# Antibody replacements at the surface of an Fe-S metabolism associated domain-containing protein

The binder, an antibody Fv, covers a surface of helices and loops on its target, an Fe-S metabolism associated domain-containing protein. Heavy-chain aromatic residues lie across a largely hydrophobic patch, while light-chain aspartates meet a nearby arginine. All structures and binding changes described here are computed from predicted interfaces, not measured.

Target sequence: MNKWPNKIQEIIDEFSDALDQMERYEMLFEYAEEIDELDKSEWTNKTRVVGCQSEAHVLIEFGENGFHLRGSSDSQIIQGLMAITAIALEGLTPEEVTGFSPNFVSEMKVLETLTPNRANGFLNMFMRIQDDAREMLG

Starting design: VH: EVQLVQSGAEVKKPGESLKISCKGSGYIFTKSWSGWVRQMPGKGLEWMGIIFIYFEITRYSPSFQGQVTISADKSITTAYLQWSSLKASDTAMYYCAREDGDVPFDYWGQGTLVTVSS VL: DIVMTQTPLSSPVTLGQPASISCRSSQSLIDKDGFNILSWLQQRPGQPPRLLIYDASKRASGVPDRFSGSGAGTDFTLKISRVEAEDVGVYYCMQGLQAPYTFGGGTKVEIK

Folding the sequences together gives this model.
Amino acid sequence: MNKWPNKIQEIIDEFSDALDQMERYEMLFEYAEEIDELDKSEWTNKTRVVGCQSEAHVLIEFGENGFHLRGSSDSQIIQGLMAITAIALEGLTPEEVTGFSPNFVSEMKVLETLTPNRANGFLNMFMRIQDDAREMLG
Amino acid sequence: EVQLVQSGAEVKKPGESLKISCKGSGYIFTKSWSGWVRQMPGKGLEWMGIIFIYFEITRYSPSFQGQVTISADKSITTAYLQWSSLKASDTAMYYCAREDGDVPFDYWGQGTLVTVSS
Amino acid sequence: DIVMTQTPLSSPVTLGQPASISCRSSQSLIDKDGFNILSWLQQRPGQPPRLLIYDASKRASGVPDRFSGSGAGTDFTLKISRVEAEDVGVYYCMQGLQAPYTFGGGTKVEIK
């Protein structure tokens, strides 16, 4: 079992220690405001996450400083999870991204509070990010 | 094409164990939820529980918590519903259904009739 | 538990005429993003259930446009604009907002 990097471990601890379901939603909404937003004028069919009921868009970059995610969604729940994913993956190599487990969301106890549709939407978004990273490996 | 194929009808006695199956095909099994629904003879539908396959997270209806076990085997794309000790009141039709992407319970199995009698 | 109440219990309908089925929930079905987590299922005699409508108003793939869903919050309606012989069966509403997910008691549609 891989250890989580400290930054995502701290988020896991924060969410798992929340008092109730409402507090976890409030945390998600706060994180949603922190994302490096992909403006609606930049949305294309290429950025759109397939298999997500809400409108969700991701654009990943691998520059000198490694992985960076820009994204947005009309669902605050999805955008919050997207922001946390961006934090978890920031600075990683394409190899590290493709091997990264999405299980941090399960350990945050967030999946228990989501409808099945929202949980599936997250998984599709995460796997899309990994697919994009995999294409960088050629 | 998406298909859910359930194991065949069962005739059992009270106190016996039983495990029925639901094999999914035509979709990415691990990206789905598999749910179980009971329909007693002449009655409506009752949600028993659901499993998120990827994370193996289960949710049970309180009426069925501790009465059944929901599980899955990812390697053969199969979900299971299991009793350790059947009761006559378990006589019913049992359906599996999947939930994937945007659309909840969009495909259903054909049902498994379980008859429990002395 | 969210209680789902359907009316009527039985809806005998003349072929080609409209039918309307009501579903009321004991609490709001609106999720944190504003979606109504309400589905309608059809069960024809001797068959498994079939999804007709999800999110209160979205038709599932392959469902004819004579089926429509409406409503929000606690009050929802399924309408069949022109009932056909193949529409005979029992219709259920279901909430998927919170576990345990719950069904209405069903409405039998039959041709008179």

Numbering is sequential along each chain, not by an antibody scheme. Residues without a heavy-chain or light-chain label belong to the target. Each design is built on and compared with the incumbent, the best design so far.

## Heavy-chain Asp102Val + light-chain Asp31Asn

Heavy-chain Asp102 hydrogen-bonds to the Gln53 backbone, and light-chain Asp31 forms a salt bridge with Arg118. The predicted outcome of replacing both is essentially unchanged affinity, so the starting design remains the incumbent.

The valine rests against Gly51, while the asparagine only grazes Gln53 and Arg118, and light-chain Asp33 loses its bond to the Gln76 backbone. New packing may offset the lost polar contacts.

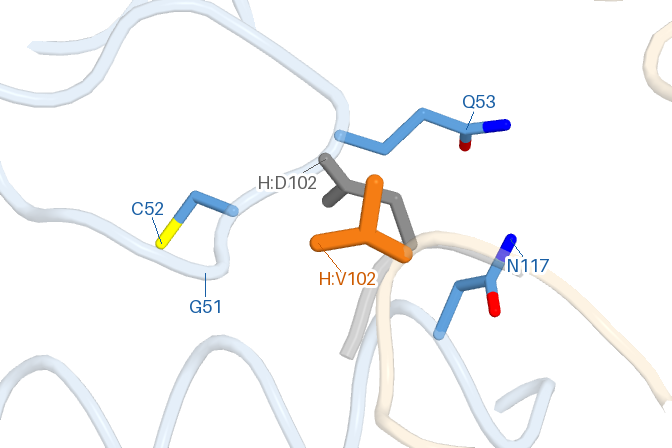
Heavy-chain Asp102Val near Gly51 and Gln53, with the old side chain gray, the new one orange and target residues blue. The close-ups each come from a single predicted structure, whose polar contacts are dashed; a bond that most other predictions lack is treated as absent in the text.

## Heavy-chain Ile57Ser + Arg59Tyr + Gly101Thr + light-chain Lys32Met

Heavy-chain Ile57 touches Leu111, heavy-chain Arg59 bonds to the Leu111 and Leu114 backbone, and heavy-chain Gly101 skims Asn117 and Asn120. Light-chain Lys32 lies against Met22, Tyr25, Phe29 and Ile77. With these replacements, predicted engagement is impaired.

The threonine adds a bond to Asn124, but the tyrosine lacks the backbone bonds, the serine scarcely reaches Leu111 and the methionine misses Met22. A looser hold on the Leu111 loop may outweigh the gain.

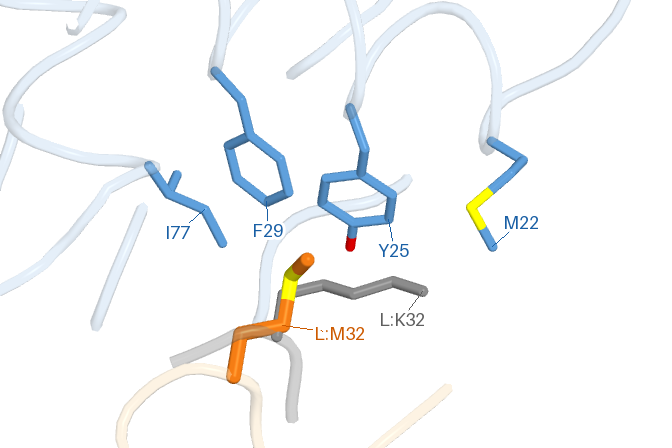
Light-chain Lys32Met beside Met22, Tyr25, Phe29 and Ile77.

## Heavy-chain Tyr54Gln + Val103Leu

Heavy-chain Tyr54 sits against Pro102, Leu123 and Met127, whereas heavy-chain Val103 has no persistent contact. Introduced together, the replacements give a severely compromised computed affinity.

The binder cannot be placed reliably, so its new contacts are unknown. Polar glutamine is plausibly a poor substitute for a ring on this hydrophobic patch, although the leucine may contribute.

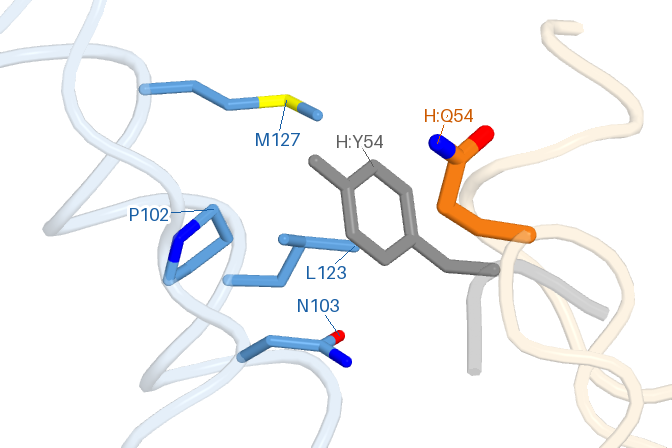
Heavy-chain Tyr54Gln, overlaid on the incumbent's pose, near Pro102, Leu123 and Met127.

## Heavy-chain Tyr54Leu + light-chain Asp33Tyr

Heavy-chain Tyr54 covers the Leu123 patch, while light-chain Asp33 pairs with Arg118 and hydrogen-bonds to Ser75 and the Gln76 backbone. Modelled binding after their replacement is far worse than the incumbent's.

No dependable complex emerges. Leucine keeps the hydrophobic character but not the flat ring, and tyrosine puts uncharged bulk in a site that suits a carboxylate. Either could be responsible.

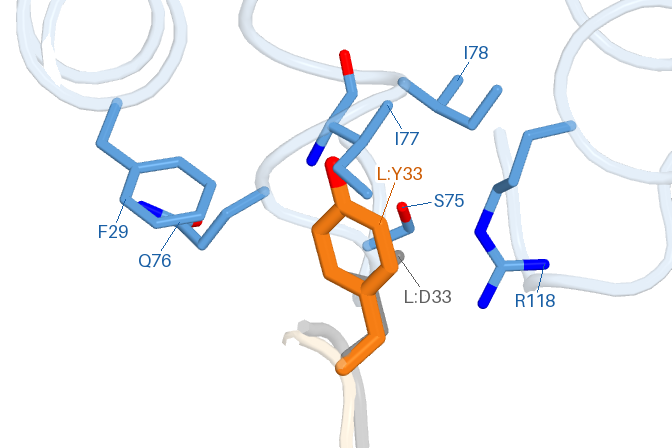
Light-chain Asp33Tyr, overlaid on the incumbent's pose, near Ser75, Gln76 and Arg118.

## Heavy-chain Thr30Ala + Lys31Arg + Glu99Asn + Gly101Tyr

Heavy-chain Lys31 contacts Leu123 and Met127 and bonds to Asn124, and heavy-chain Glu99 touches Pro116. Heavy-chain Thr30 and Gly101 make only glancing contacts. With these replacements, the binder is expected to bind much as before, and none is retained.

The arginine keeps the packing without the Asn124 bond, the asparagine bonds to Asn117, and the tyrosine reaches Gly51 and Asn124. The alanine stays marginal. Gains and losses appear to balance.

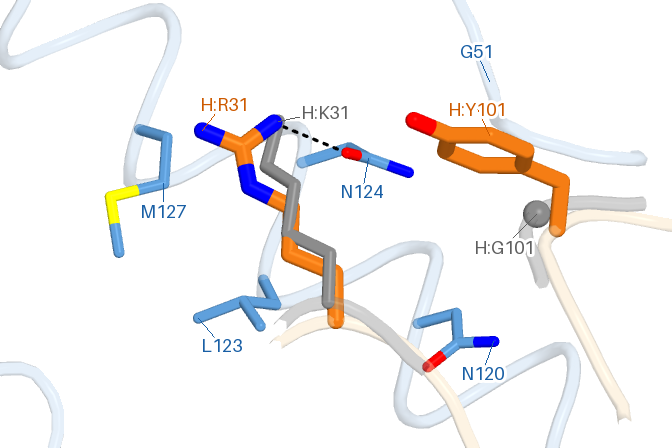
Heavy-chain Lys31Arg + Gly101Tyr near Gly51, Leu123, Asn124 and Met127.

## Heavy-chain Tyr54Val + light-chain Phe35Glu

Heavy-chain Tyr54 meets Pro102, Leu123 and Met127, and light-chain Phe35 leans on Gln53 and Arg118. For this pair of replacements, the prediction is a large loss of affinity.

The binding geometry is unresolved. Glutamine, leucine and valine at heavy-chain position 54 all accompany large losses, suggesting that the ring matters, though none is tested alone.

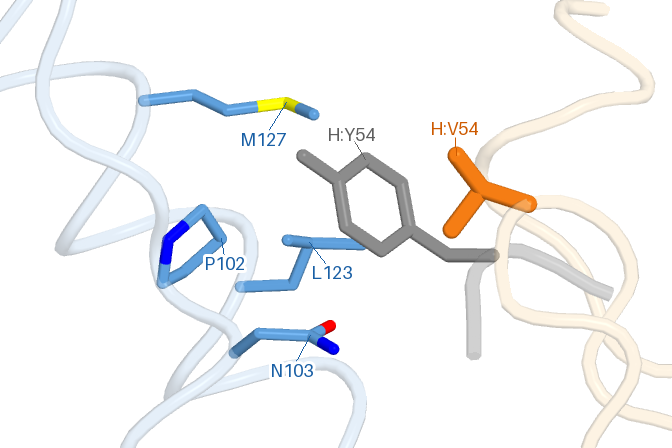
Heavy-chain Tyr54Val, overlaid on the incumbent's pose, beside Pro102, Leu123 and Met127.

## Heavy-chain Trp33Glu + Val103Tyr

Heavy-chain Trp33 covers Pro116 and Ala119 and hydrogen-bonds to Asn120, while heavy-chain Val103 has no regular partner. If the binder takes on both replacements, its engagement is predicted to weaken.

The glutamate touches Pro116 and Asn120 but gives up Ala119 and the hydrogen bond, and the tyrosine merely brushes Asn117. Neighbouring contacts rearrange, with heavy-chain Lys31 losing its Asn124 bond. The indole's combination of breadth and a hydrogen-bond donor seems hard to replace.

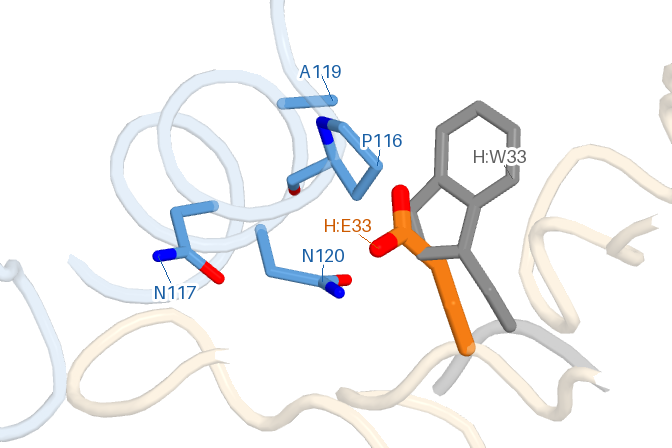
Heavy-chain Trp33Glu beside Pro116, Ala119 and Asn120.

## Heavy-chain Trp33Tyr + Glu99Asp + Gly101Lys + Asp102Thr

Heavy-chain Trp33 and Glu99 both contact Pro116, heavy-chain Gly101 lies near Asn120, and heavy-chain Asp102 bonds to Gln53. Together, the replacements give a sharply reduced predicted affinity.

No trustworthy arrangement is found. Altering so much around Pro116 and Asn120 may disrupt the fit, but no single cause can be assigned.

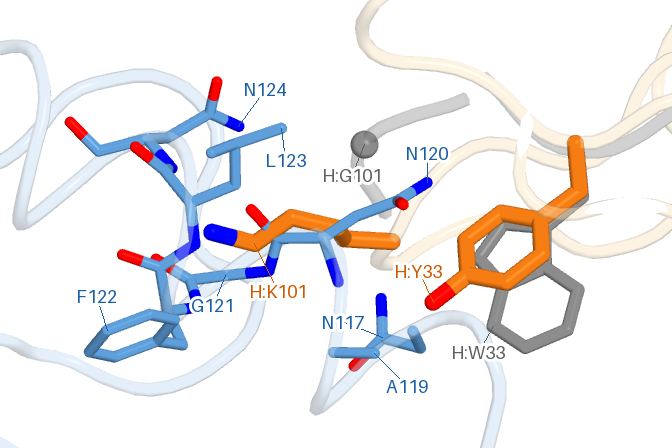
Heavy-chain Trp33Tyr + Gly101Lys, overlaid on the incumbent's pose, near Asn117, Asn120 and Asn124.

## Heavy-chain Arg59Thr + Glu99Lys + Asp102Ser + light-chain Lys58Gly

Heavy-chain Arg59 and Asp102 bond to the target backbone, at Leu111 and Leu114 and at Gln53 respectively. Heavy-chain Glu99 meets Pro116, and light-chain Lys58 grazes Gln53. Computed binding after replacement falls far below the incumbent's.

The new contacts are uncertain. Threonine and serine may be too short to maintain the backbone bonds, and the charge reversal could add to the cost.

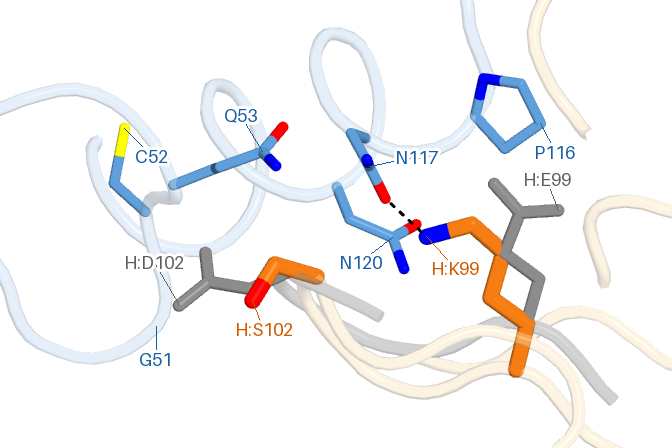
Heavy-chain Asp102Ser + Glu99Lys near Gln53, Pro116 and Asn117.

## Heavy-chain Trp33Tyr + light-chain Lys58Gln

Heavy-chain Trp33 engages Pro116, Ala119 and Asn120, whereas light-chain Lys58 hardly reaches Gln53. With both replaced, the binder is expected to bind far less avidly.

Its position on the target is poorly defined. Losing tryptophan is the likelier cause, given its more extensive contacts, which suggests that an aromatic ring alone is insufficient here.

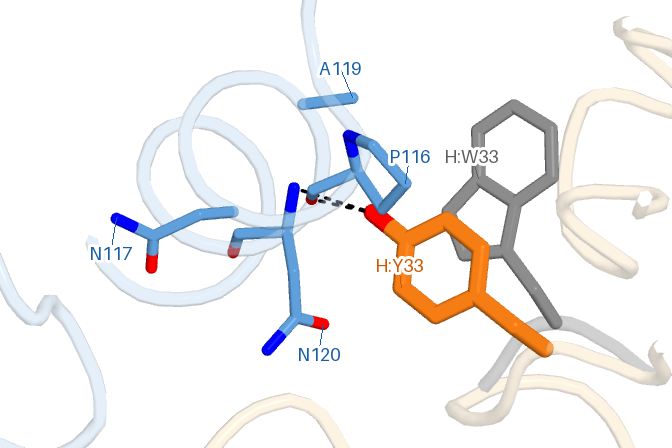
Heavy-chain Trp33Tyr beside Pro116, Ala119 and Asn120.

## Heavy-chain Phe55Ala + light-chain Asp31Leu + Asp33Phe + Gly96Glu

Heavy-chain Phe55 contacts Pro102, Asn103, Ser106 and Leu111. Light-chain Asp31 and Asp33 pair with Arg118, and light-chain Gly96 skims Thr115 and Pro116. The predicted outcome of these replacements is a large drop in affinity.

No reliable complex is available to explain it. Removing both salt bridges and a packing ring probably weakens the polar and hydrophobic regions at once.

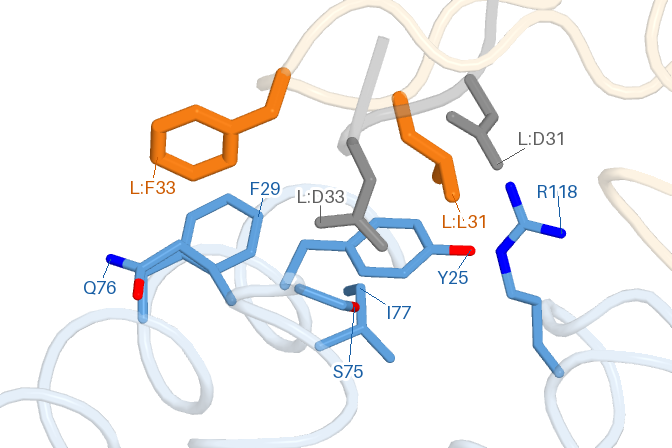
Light-chain Asp33Phe + Asp31Leu near Ser75, Ile77 and Arg118.

## Heavy-chain Asp102Val + light-chain Gly96Asp

Heavy-chain Asp102 bonds to the Gln53 backbone, and light-chain Gly96 lies at the fringe of Thr115 and Pro116. If the binder takes on this pair, its predicted engagement is enhanced, and the design becomes the incumbent.

The valine again settles against Gly51, the aspartate remains peripheral, and heavy-chain Phe55 gains contact with Leu123. Nonpolar packing may suit the Gly51 loop, a benefit perhaps masked earlier by light-chain Asp31Asn, but neither replacement is isolated.

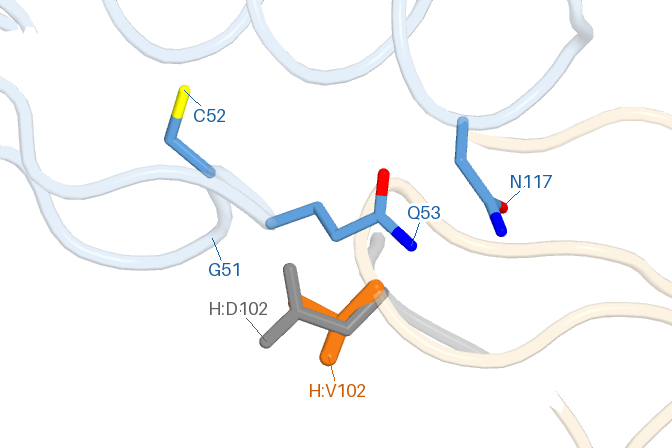
Heavy-chain Asp102Val beside Gly51, Cys52, Gln53 and Asn117.

## Heavy-chain Lys31Arg + Glu99Asn + light-chain Lys32Ile + Leu97Tyr

In the new incumbent, heavy-chain Lys31 bonds to Asn120 and Asn124 and touches Met127, and heavy-chain Glu99 meets Pro116. Light-chain Lys32 spans Met22, Tyr25, Phe29 and Ile77, while light-chain Leu97 brushes Thr115. Introduced together, the replacements improve computed affinity, and all are carried forward.

The arginine trades the Asn124 bond for Leu123 packing, the isoleucine contacts Phe29 and Ile77, and heavy-chain Val102 gains Cys52. The asparagine and tyrosine make little contact. Removing a charge beside hydrophobic residues may help, although methionine there is part of an earlier, poorer design, and the contacts do not fully explain the gain.

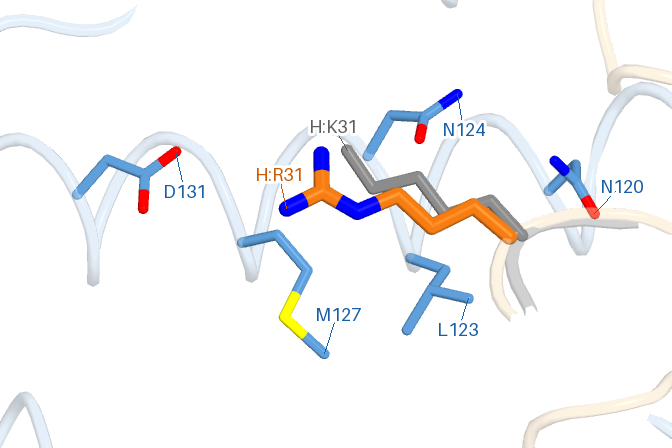
Heavy-chain Lys31Arg near Asn120, Leu123, Asn124 and Met127.

## Heavy-chain Val102Leu + light-chain Asp31Phe + Asp33Gln + Tyr101Met

Heavy-chain Val102 rests on Gly51 and Cys52, light-chain Asp31 and Asp33 hold Arg118, and light-chain Tyr101 contacts Pro116. After these replacements, modelled binding is much worse than the incumbent's.

The binder has no convincing placement. Arg118 is again deprived of both acidic partners, a plausible cause that cannot be separated from the other changes.

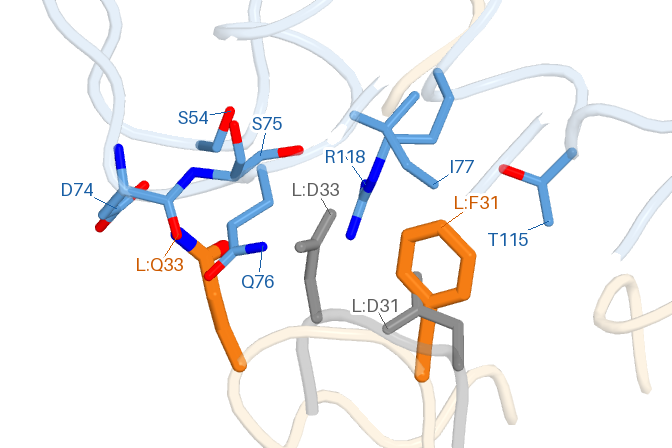
Light-chain Asp33Gln + Asp31Phe, overlaid on the incumbent's pose, near Ser75, Gln76 and Arg118.

## Heavy-chain Arg31Asn + Trp33His + Gly101Thr + light-chain Phe35Asp

Heavy-chain Arg31 lies along Leu123 and Met127, heavy-chain Trp33 engages Pro116, Ala119 and Asn120, and heavy-chain Gly101 makes only faint contacts. Light-chain Phe35 touches Ser54 and Arg118. With these replaced, the binder is expected to bind less avidly.

The asparagine bonds to Asn124, the threonine bonds to the Gly51 backbone, and the aspartate pairs with Arg118. However, the histidine loses Ala119 and a bond to the Pro116 backbone, and heavy-chain Phe52 and Ile57 shed contacts. Added polar interactions apparently do not repay the lost packing.

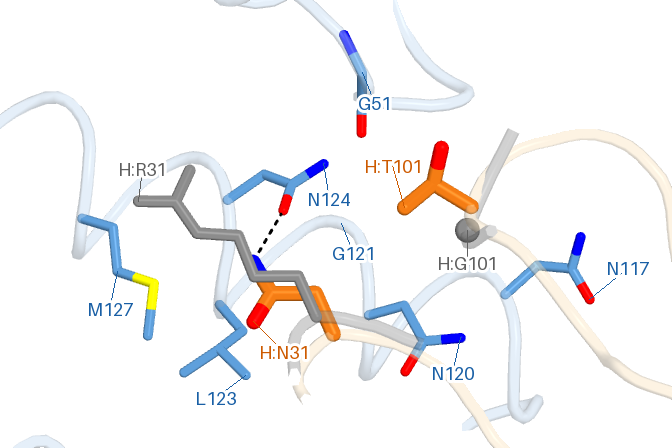
Heavy-chain Gly101Thr + Arg31Asn near Gly51, Asn120 and Asn124.

## Light-chain Asp31Asn + Ala99Glu

Light-chain Asp31 forms a salt bridge with Arg118, while light-chain Ala99 has no lasting contact. The prediction for this pair is a large loss of affinity.

The salt bridge disappears and the glutamate finds no partner. Light-chain Asp33 loses its Gln76 bond, light-chain Phe35 leaves Arg118, and heavy-chain Arg31 leaves Leu123. Because the same asparagine is tolerated in the first design, the glutamate or the changed background may share responsibility.

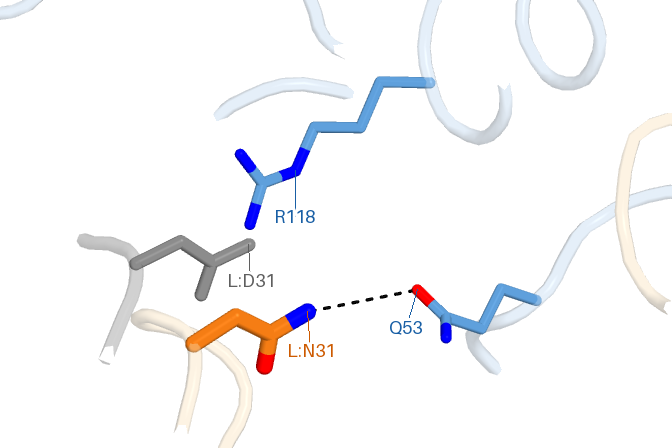
Light-chain Asp31Asn beside Gln53 and Arg118.

## Heavy-chain Phe55Trp + light-chain Tyr101Met

Heavy-chain Phe55 fits among Pro102, Asn103, Ser106, Leu111 and Leu123, and light-chain Tyr101 rests on Pro116. If the binder takes on both replacements, its predicted engagement is greatly impaired.

The tryptophan reaches Phe122 but loses Asn103 and Ser106, and the methionine makes no sustained contact. The larger ring's altered fit, the lost Pro116 packing, or both may account for this.

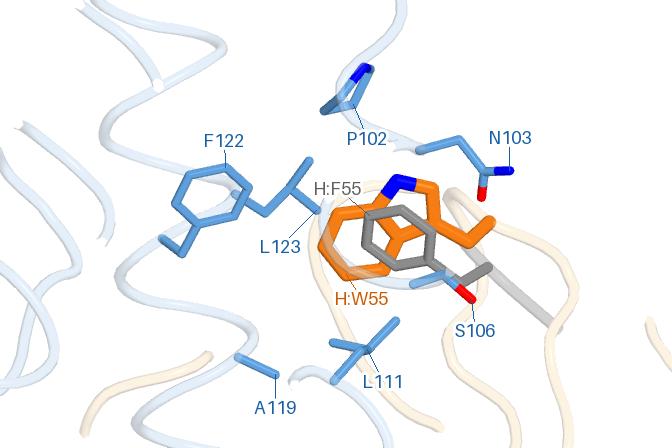
Heavy-chain Phe55Trp among Pro102, Leu111, Phe122 and Leu123.

## Heavy-chain Lys31Arg + Glu99Asn + Asp102Val + light-chain Lys32Ile + Gly96Asp + Leu97Tyr

The best design overall carries these replacements. It is predicted to bind far better than the starting design, with a confidently modelled interface.

Final design: VH: EVQLVQSGAEVKKPGESLKISCKGSGYIFTRSWSGWVRQMPGKGLEWMGIIFIYFEITRYSPSFQGQVTISADKSITTAYLQWSSLKASDTAMYYCARNDGVVPFDYWGQGTLVTVSS VL: DIVMTQTPLSSPVTLGQPASISCRSSQSLIDIDGFNILSWLQQRPGQPPRLLIYDASKRASGVPDRFSGSGAGTDFTLKISRVEAEDVGVYYCMQDYQAPYTFGGGTKVEIK

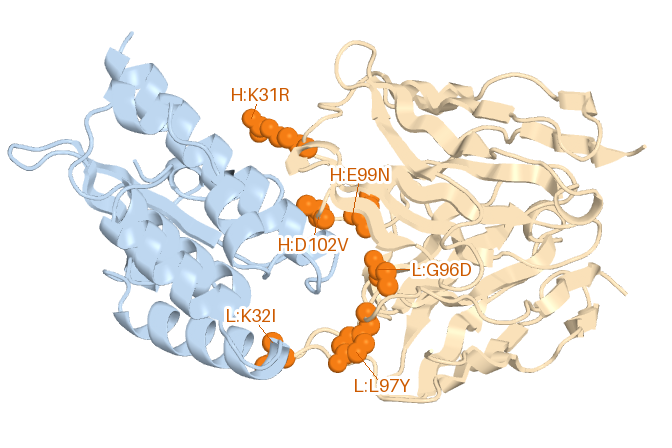
The final complex, with the target pale blue, the binder pale orange and side chains that differ from the start as orange spheres.

## What the target wants from a binder

The predictions favor an aromatic core. Heavy-chain Phe52, Tyr54 and Phe55 cover the patch formed by target Pro102, Leu111, Leu123 and Met127. Heavy-chain Trp33 and light-chain Tyr101 meet Pro116, with the tryptophan also bonding to Asn120.

They also favor carboxylates at light-chain positions 31 and 33 facing Arg118, a ring beside them at light-chain position 35, and a long hydrogen-bond donor at heavy-chain position 59 for the Leu111 loop. Compact hydrophobic residues appear to suit heavy-chain position 102, against Gly51 and Cys52, and light-chain position 32, against Phe29 and Ile77. Arginine at heavy-chain position 31 fits along Leu123 and Met127.

The predictions disfavor resizing or removing the core rings, stripping Arg118 of its acidic partners, and exchanging packing for extra polar contacts. Because every design combines replacements, these single-position preferences remain inferences.